# Side-chain replacements in a nanobody against a Pandoraea cupin

The target was a cupin from Pandoraea, with this sequence: MTASSTPSLITFAPAQAGEAIFDHPAEARRVSGNPQRVTRPFYTDALGEFDCGEWTCEPGAWCIAFGPHRQEYFSIIEGRIRISDLEGNASEFGPGDACVIPAGFEGVFEVVEPVRKHFVMFERKAT

The starting nanobody, numbered sequentially like the target rather than by an antibody scheme, was: EVQLVESGGGLVQAGGSLRLSCVASGIDVRKVWMAWYRQPPGNERDWVATIVIEFSGYADSVKGRFTVSRDNAKNTLYLQMNSLEPEDTATYYCWDYKNDIWGQGTLVTVSS

Backbone model:
């Protein structure tokens, strides 16, 4: 694009997805099952601070702990999840629901029904 | 200020049982992510079991034989080890994820 310096929109159309990344929760974090997770990246900024895409996961549960500079927004497209904090407060999310996992959050992420979500992960890398 | 003290290790014959304790001070075991690890002689530390809230998870090598639990009144984490095998011989440590604090360890020796 030599005529313009304005970046193009990146839509969440299947053809614009990056190559799928397959993984599983780390063994020491698992508390139920060993679910396969699939990430379809759509956009990552130059510094790797803003990372978004589509994510799917089989049923299972694992511990999560976000560092002081990492947070995630997501919206559920299909399926159902439950997130518990370390005090035992649990919230469920199904299609059409959205959530922010704030920096410093600790708890358990559980996939109750096979899930598909759109996510944005933000992690400040400055300094 | 935060301390974890393991106890309950010893010599046991194969097929036997032991219960390890991890007494915590300076933290509340109800509100933490805690785990048991073990270090076999001459080897790296391996994950054994995790307890967080009502959830517990286990390494495949110990599933069905080991059970993690806590006694909130005593601020203590337990590891019940049944059907012990010589391969379970190791120094066992408890670990507090949030503070990255380890206990001193307790040695378990399982004889044939």

All structures and binding outcomes here were predicted by computer, and none was measured.

## V52P

V52P was predicted to weaken binding severely. In the starting design, the first incumbent, Val52 of CDR2 rested against Cys63 and Val108 on the target's strands. With proline, no reliable binding pose emerged. Proline restricts the backbone and lacks an amide hydrogen, so it may have distorted the loop. The starting design was kept.

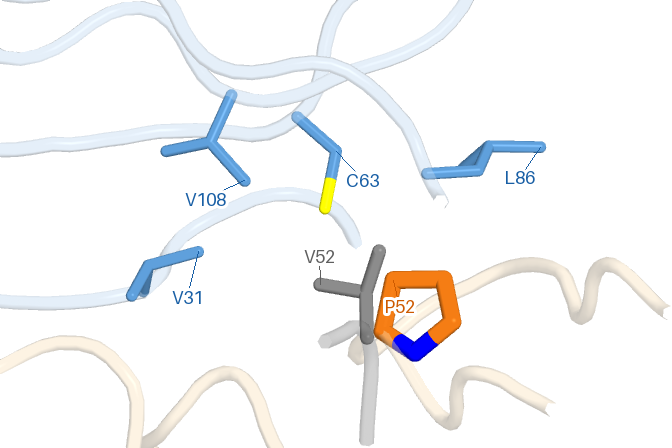
V52P is shown near target Val31, Cys63, Leu86 and Val108, with the old side chain gray, the new one orange and target residues blue. Throughout, dashed lines are the polar contacts of just the one model drawn; the description keeps to bonds found in a majority of the models.

## S56E

Versus the incumbent, the S56E variant bound about equally well in the model. Ser56 of CDR2 only grazed target Val31, and glutamate did the same. The added charge apparently found neither a partner nor an obstacle, and serine stayed.

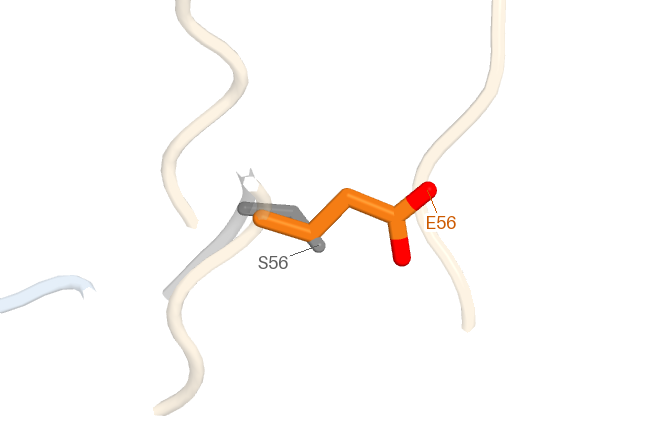
S56E is shown with no target residue near enough to be drawn.

## S56P/Y97K

The binder was changed by S56P/Y97K, and what followed was a large predicted impairment. Ser56 had been marginal, while Tyr97 of CDR3 had lain against target Ala65. The variant could not be placed with confidence. Either a stiffened CDR2 or the exchange of an aromatic ring for a flexible, charged chain could have been responsible. Neither replacement was kept.

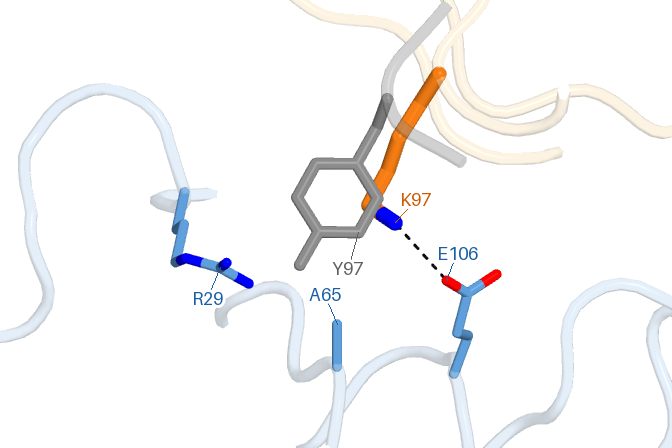
Y97K is shown near target Arg29, Ala65 and Glu106.

## I53V/F55R

I53V/F55R weakened predicted binding. In CDR2, Ile53 had touched target Ser84 and Leu86, but the shorter valine reached only Leu86. Phe55 had sat against target Val31 and Val108. Arginine kept Val31, lost Val108 and formed a salt bridge with target Glu110, while binder Trp33 gained contact with target Ile64. The new charge pair seemingly did not repay the lost nonpolar packing, and the incumbent stood.

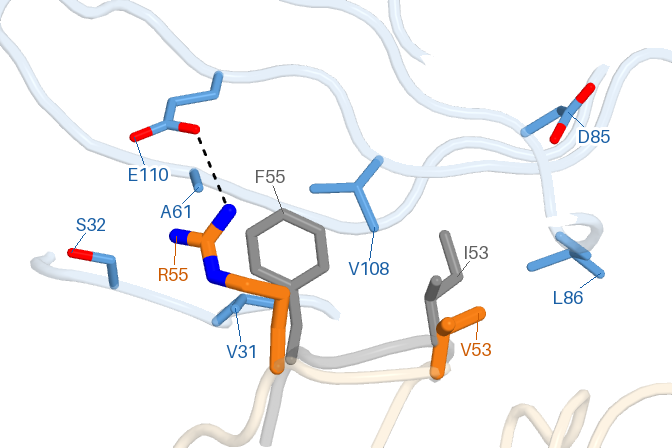
I53V/F55R is shown with target residues including Val31, Leu86, Val108 and Glu110.

## G57R/Y97S

The G57R/Y97S variant was predicted to bind far worse than the incumbent and had no dependable pose. Gly57 of CDR2 had skimmed the target loop at Arg30 and Val31, so arginine there may have added unwelcome bulk and positive charge. Serine at 97 also removed the ring that had met target Ala65. The two effects could not be separated, and both replacements were dropped.

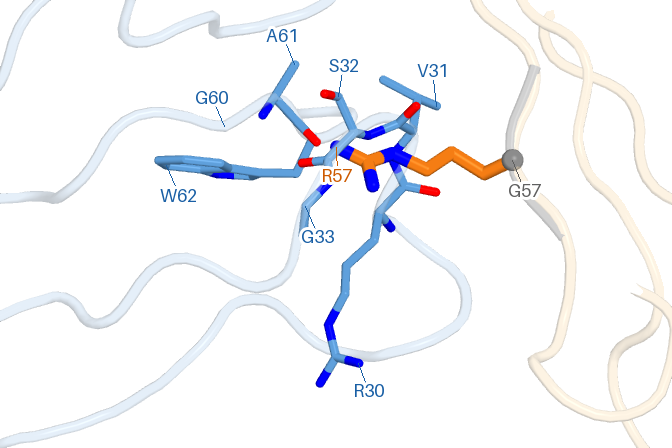
G57R is shown on the earlier design's pose, near target residues including Arg30, Val31 and Trp62.

## K31N/V52I

With K31N/V52I, the computed result was enhanced binding. In CDR1, Lys31 had brushed target Leu86 and Glu87, and asparagine remained just as peripheral while also approaching Gly88. Ile52 kept valine's contacts with target Cys63 and Val108 and extended to Leu86 and Gly107.

Isoleucine has the same branched, nonpolar character as valine with one more carbon, so it plausibly filled this patch better. Neither replacement was tested alone, however. Both were carried forward in the new incumbent.

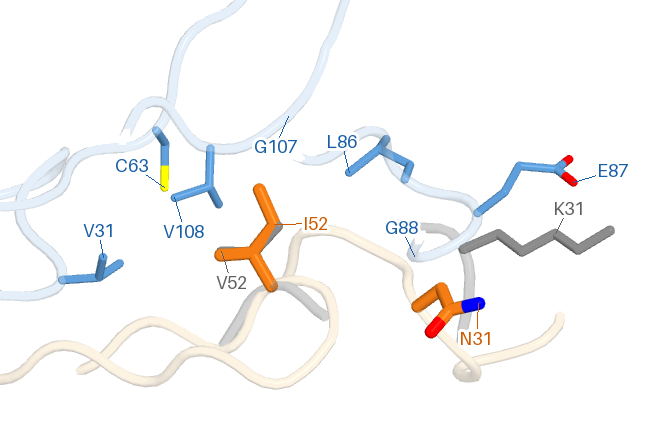
K31N/V52I is shown with target residues including Cys63, Leu86, Glu87, Gly107 and Val108.

## S56L/Y97M

S56L/Y97M sharply weakened modelled binding, and the pose shifted. Leu56 lost serine's faint touch on target Val31. Tyr97 had by then been contacting target Ala65 and Glu106, whereas methionine merely grazed Ala28 and Arg29.

Elsewhere, binder Trp33 gained target Ile64 and Glu106, and binder Thr50 gained a hydrogen bond to the backbone of target Ala28. But Ile52 lost target Gly107 and Val108, and Ile53 lost target Ser84. Loosening this CDR2 packing probably outweighed the gains, and the variant was set aside.

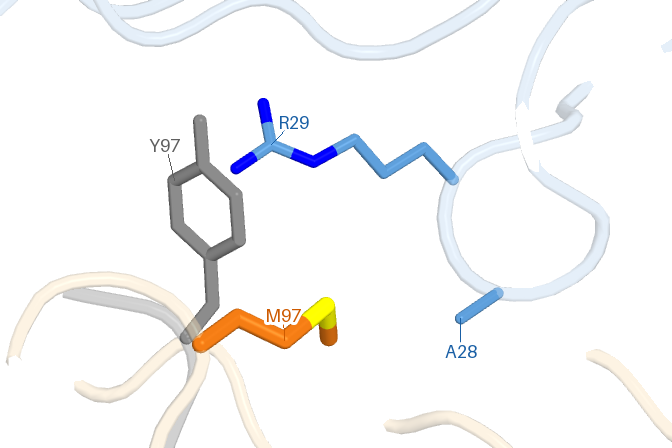
Y97M is shown near target Ala28 and Arg29, with the old binder laid onto the new pose.

## N31W/I53M

Against the incumbent, N31W/I53M was expected to bind far worse, and it yielded no trustworthy pose. Asn31 had sat at the edge of the target's Leu86 to Gly88 turn, and Ile53 had lain along the adjoining Ser84 to Leu86. A bulky indole and a longer, unbranched chain may together have fitted this stretch poorly. Asn31 and Ile53 remained.

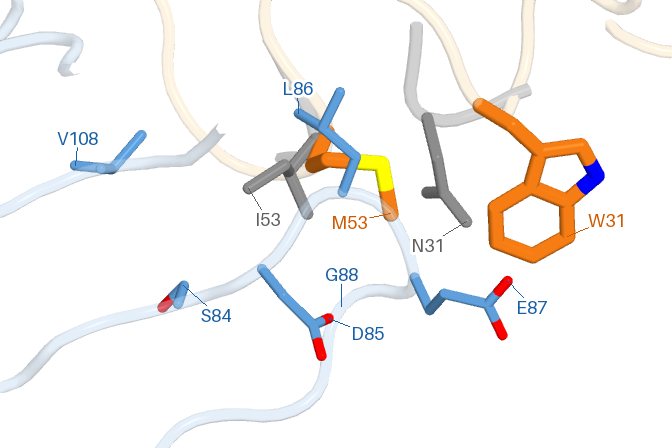
N31W/I53M is shown on the earlier design's pose, near target Ser84 to Gly88 and Val108.

## N31S/K98L

The replacements N31S/K98L brought a large predicted impairment, with no convincing complex. Asn31 had made only light contact, but Lys98 of CDR3 had formed a salt bridge with target Glu106. Leucine could offer that carboxylate no polar partner, a possible cause, although serine's share was unknown. The incumbent was unchanged.

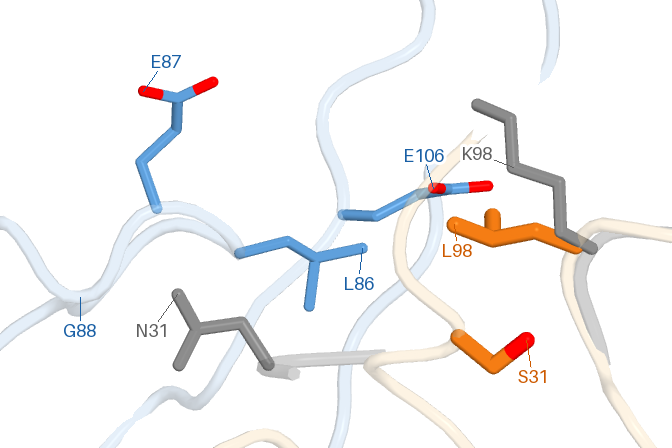
N31S/K98L is shown on the earlier design's pose, near target Leu86, Glu87, Gly88 and Glu106.

## A59G/Y97H

A59G/Y97H strengthened predicted binding. Ala59 of CDR2 had barely reached target Glu27, and glycine made no lasting contact. Where Tyr97 had leaned on target Ala65 and Glu106, histidine formed a hydrogen bond to Glu106. Binder Trp33 gained target Ile64, and the salt bridge from Lys98 to Glu106 disappeared.

That bridge was therefore dispensable in this setting, perhaps because histidine took over as the glutamate's partner. The glycine may also have contributed, and the pair became part of the new incumbent.

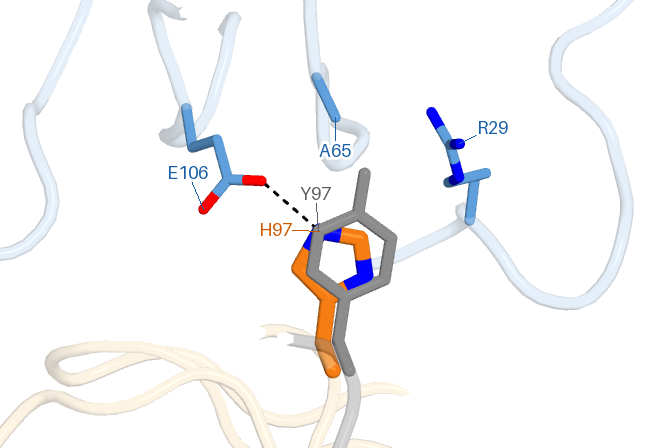
Y97H is shown near target Arg29, Ala65 and Glu106.

## N31W

Compared with the incumbent, N31W alone bound far worse in the prediction. Tryptophan pressed against target Glu87, replacing asparagine's light touches along Leu86 to Gly88. A large hydrophobic ring may be a poor neighbor for this acidic turn. The result suggested that tryptophan could have sufficed to spoil the earlier N31W/I53M variant, leaving methionine's effect unresolved. Asn31 was retained.

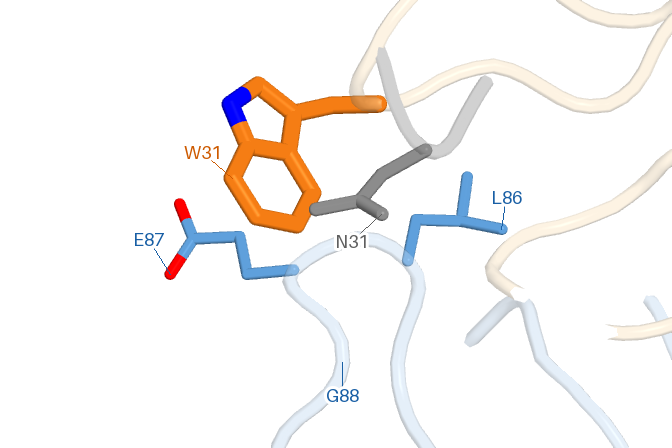
N31W is shown near target Leu86, Glu87 and Gly88.

## G59H

Changing the binder by G59H had essentially no net effect on computed binding. Gly59 had no stable target contact, while histidine formed a hydrogen bond to Glu27 in the target's helix. An exposed hydrogen bond often gains little, because both partners must give up bonds to water, and that may have applied here. Glycine stayed.

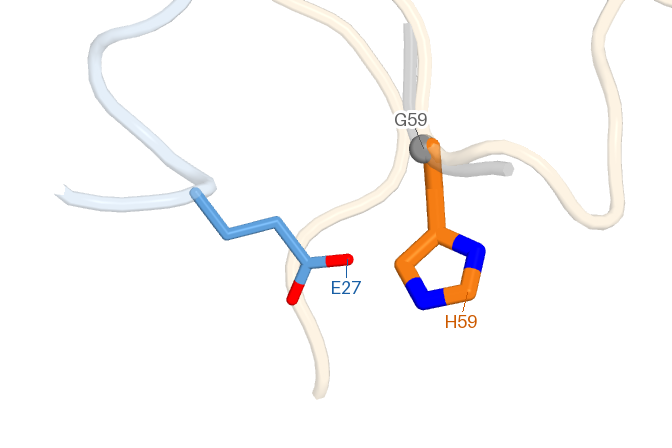
G59H is shown near target Glu27.

## G57F

G57F greatly weakened predicted binding. Gly57 had only brushed target Arg30 and Val31, whereas phenylalanine met the whole stretch from Ala28 to Val31 as well as Cys63. More contact thus did not mean a better design. The ring may have crowded a close approach, or the loop may have needed glycine's backbone freedom. Either reading also fitted the poor G57R/Y97S result, and Gly57 was kept.

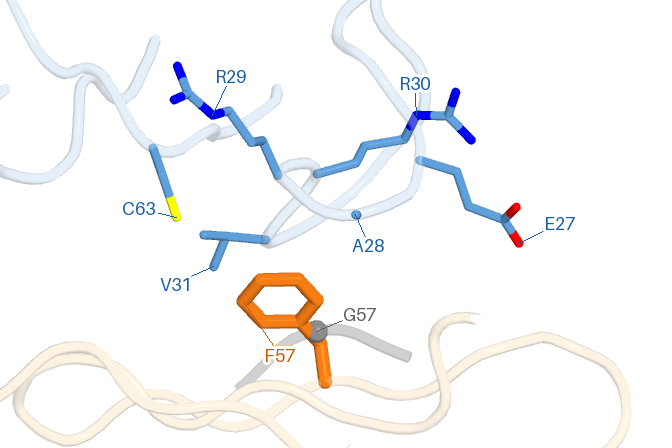
G57F is shown near target Glu27 to Val31 and Cys63.

## N31V/I53S

Versus the incumbent, N31V/I53S was modelled as binding worse. Val31 of the binder settled against target Glu87, in place of asparagine's glancing contacts. Ser53 kept target Leu86 and formed a hydrogen bond to the backbone of Gly88, but gave up isoleucine's contacts with Ser84 and Asp85. The smaller side chain at 53, the nonpolar one beside Glu87, or both may have been costly. Neither was adopted.

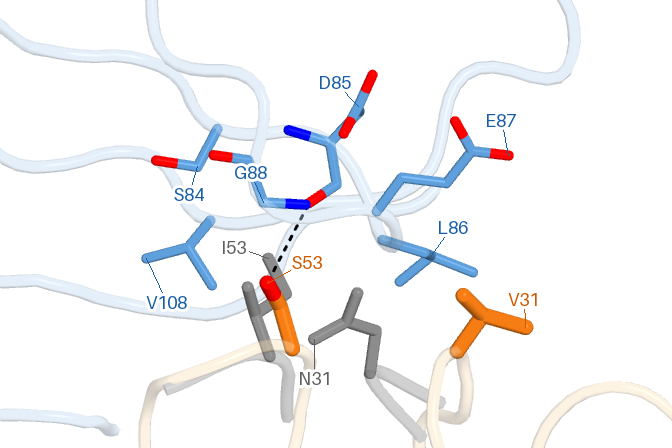
N31V/I53S is shown near target Ser84 to Gly88 and Val108.

## I53V

When I53V was made alone, a predicted impairment followed. Valine held on to target Leu86 but lost Ser84 and Asp85, and binder Phe55 picked up Ser84 without making good the loss. Isoleucine's extra carbon evidently mattered, probably for its reach along the strand. This replacement could also have accounted for the earlier I53V/F55R result, so arginine at 55 was not shown to be harmful by itself. Ile53 stayed.

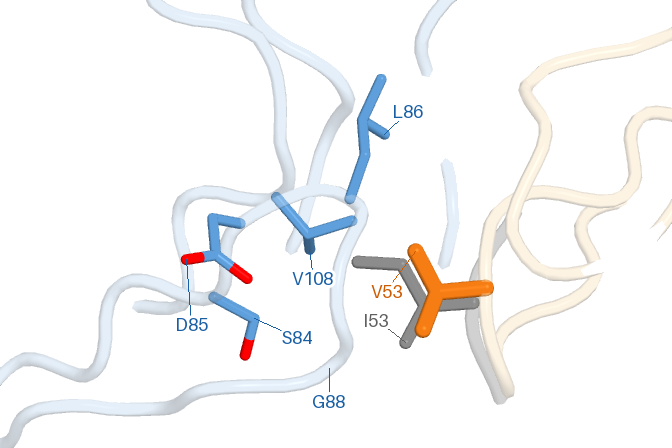
I53V is shown near target Ser84, Asp85, Leu86, Gly88 and Val108.

## F55L/S56P

F55L/S56P was computed to weaken binding drastically, leaving the pose uncertain. Phe55 had covered target Val31 and Val108, and leucine offered a smaller surface for that job. Ser56 had scarcely met the target, but both variants with proline there lost a reliable pose, which hinted at a backbone problem without proving one. The incumbent was kept.

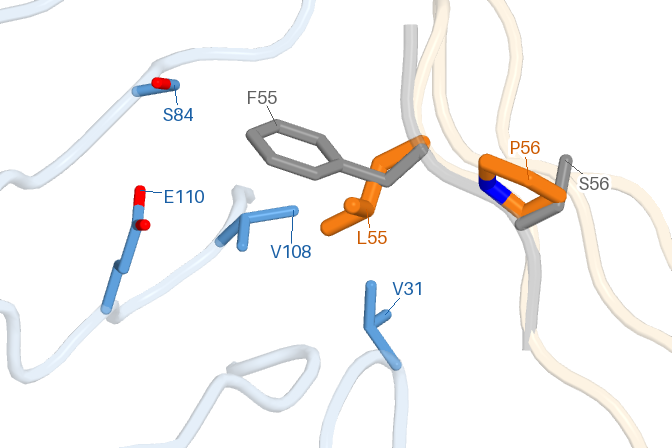
F55L/S56P is shown on the earlier design's pose, near target Val31, Ser84, Val108 and Glu110.

## N31D/I52A

Relative to the incumbent, N31D/I52A was predicted to bind far worse, and no credible pose was found. Alanine removed most of the side chain that had nestled among target Cys63, Leu86, Gly107 and Val108. Aspartate put a negative charge where Asn31 had skirted target Glu87. A cavity and charge repulsion were both plausible causes, and the pair was discarded.

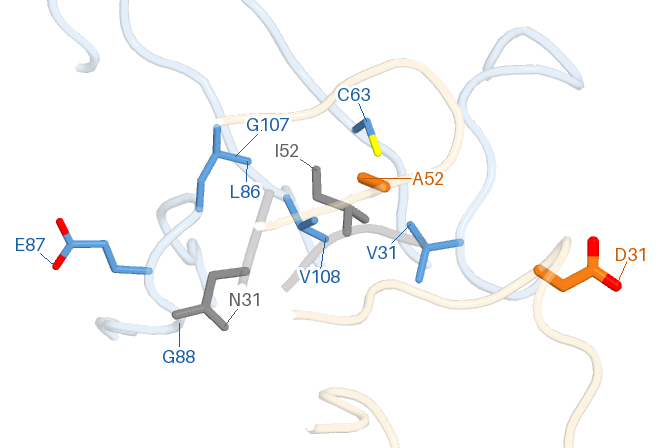
N31D/I52A is shown with target residues including Cys63, Leu86, Glu87, Gly107 and Val108.

## V32A

The binder was changed by V32A, and predicted binding was enhanced. Neither valine nor alanine at this CDR1 position made steady contact with the target, so the contacts did not explain the gain. An indirect effect on the loop or on neighboring Trp33 was conceivable. The replacement was carried forward.

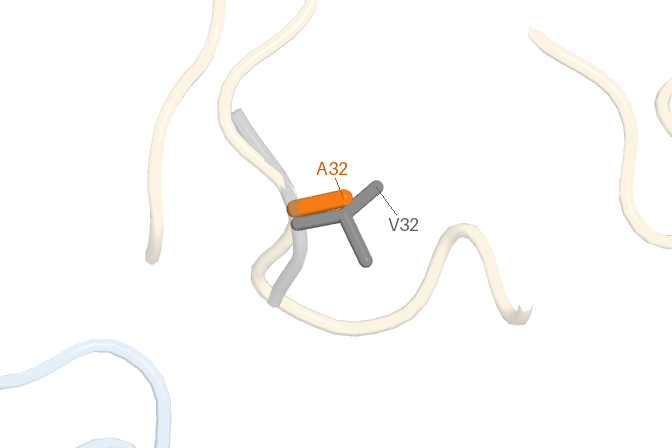
V32A is shown without target residues, none being close enough to draw.

## The final design

The best design overall carried K31N/V32A/V52I/A59G/Y97H. It had a confidently modelled interface and was predicted to bind far better than the starting nanobody.

Its sequence was: EVQLVESGGGLVQAGGSLRLSCVASGIDVRNAWMAWYRQPPGNERDWVATIIIEFSGYGDSVKGRFTVSRDNAKNTLYLQMNSLEPEDTATYYCWDHKNDIWGQGTLVTVSS

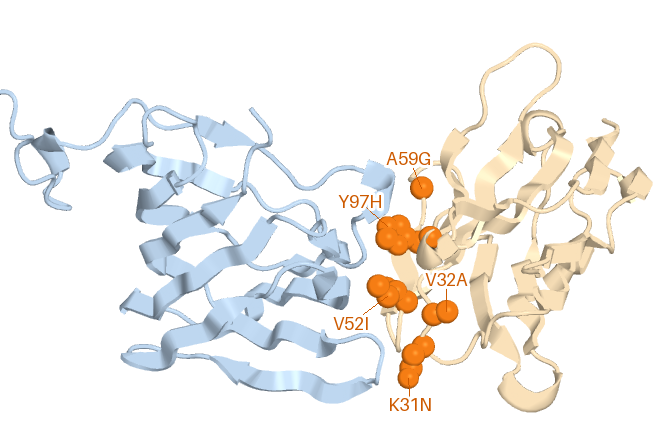
The whole final complex is shown with the target pale blue, the binder pale orange and the side chains that differ from the start as orange spheres.

## What the predictions favored for this target

The predictions favored a closely fitted, nonpolar CDR2. Binder Ile52 lay among target Cys63, Leu86, Gly107 and Val108, Ile53 ran along Ser84 to Leu86, and Phe55 covered Val31 and Val108. Isoleucine suited both 52 and 53, with the clearest evidence at 53, where shortening to valine was unfavorable by itself.

Around this core, binder Trp33 contacted target Arg29 and Cys63 to Ala65, framework Trp47 rested on Glu27 and Ala28, and Thr50 formed a hydrogen bond to the Ala28 backbone. These positions were never varied, so their preferences remained untested. Target Glu106 appeared to want a polar partner, which His97 supplied in the end.

Near the edges, the favored design had modest side chains: asparagine at 31, alanine at 32 and glycine at 57. Glutamate at 56 and histidine at 59 were tolerated without benefit. The predictions argued against proline at 52, tryptophan at 31 and phenylalanine at 57. Paired replacements also cast doubt on proline at 56, alanine at 52, and lysine, serine or methionine at 97. Added contacts or hydrogen bonds did not reliably improve predicted binding, and every improving variant preserved the nonpolar CDR2 core.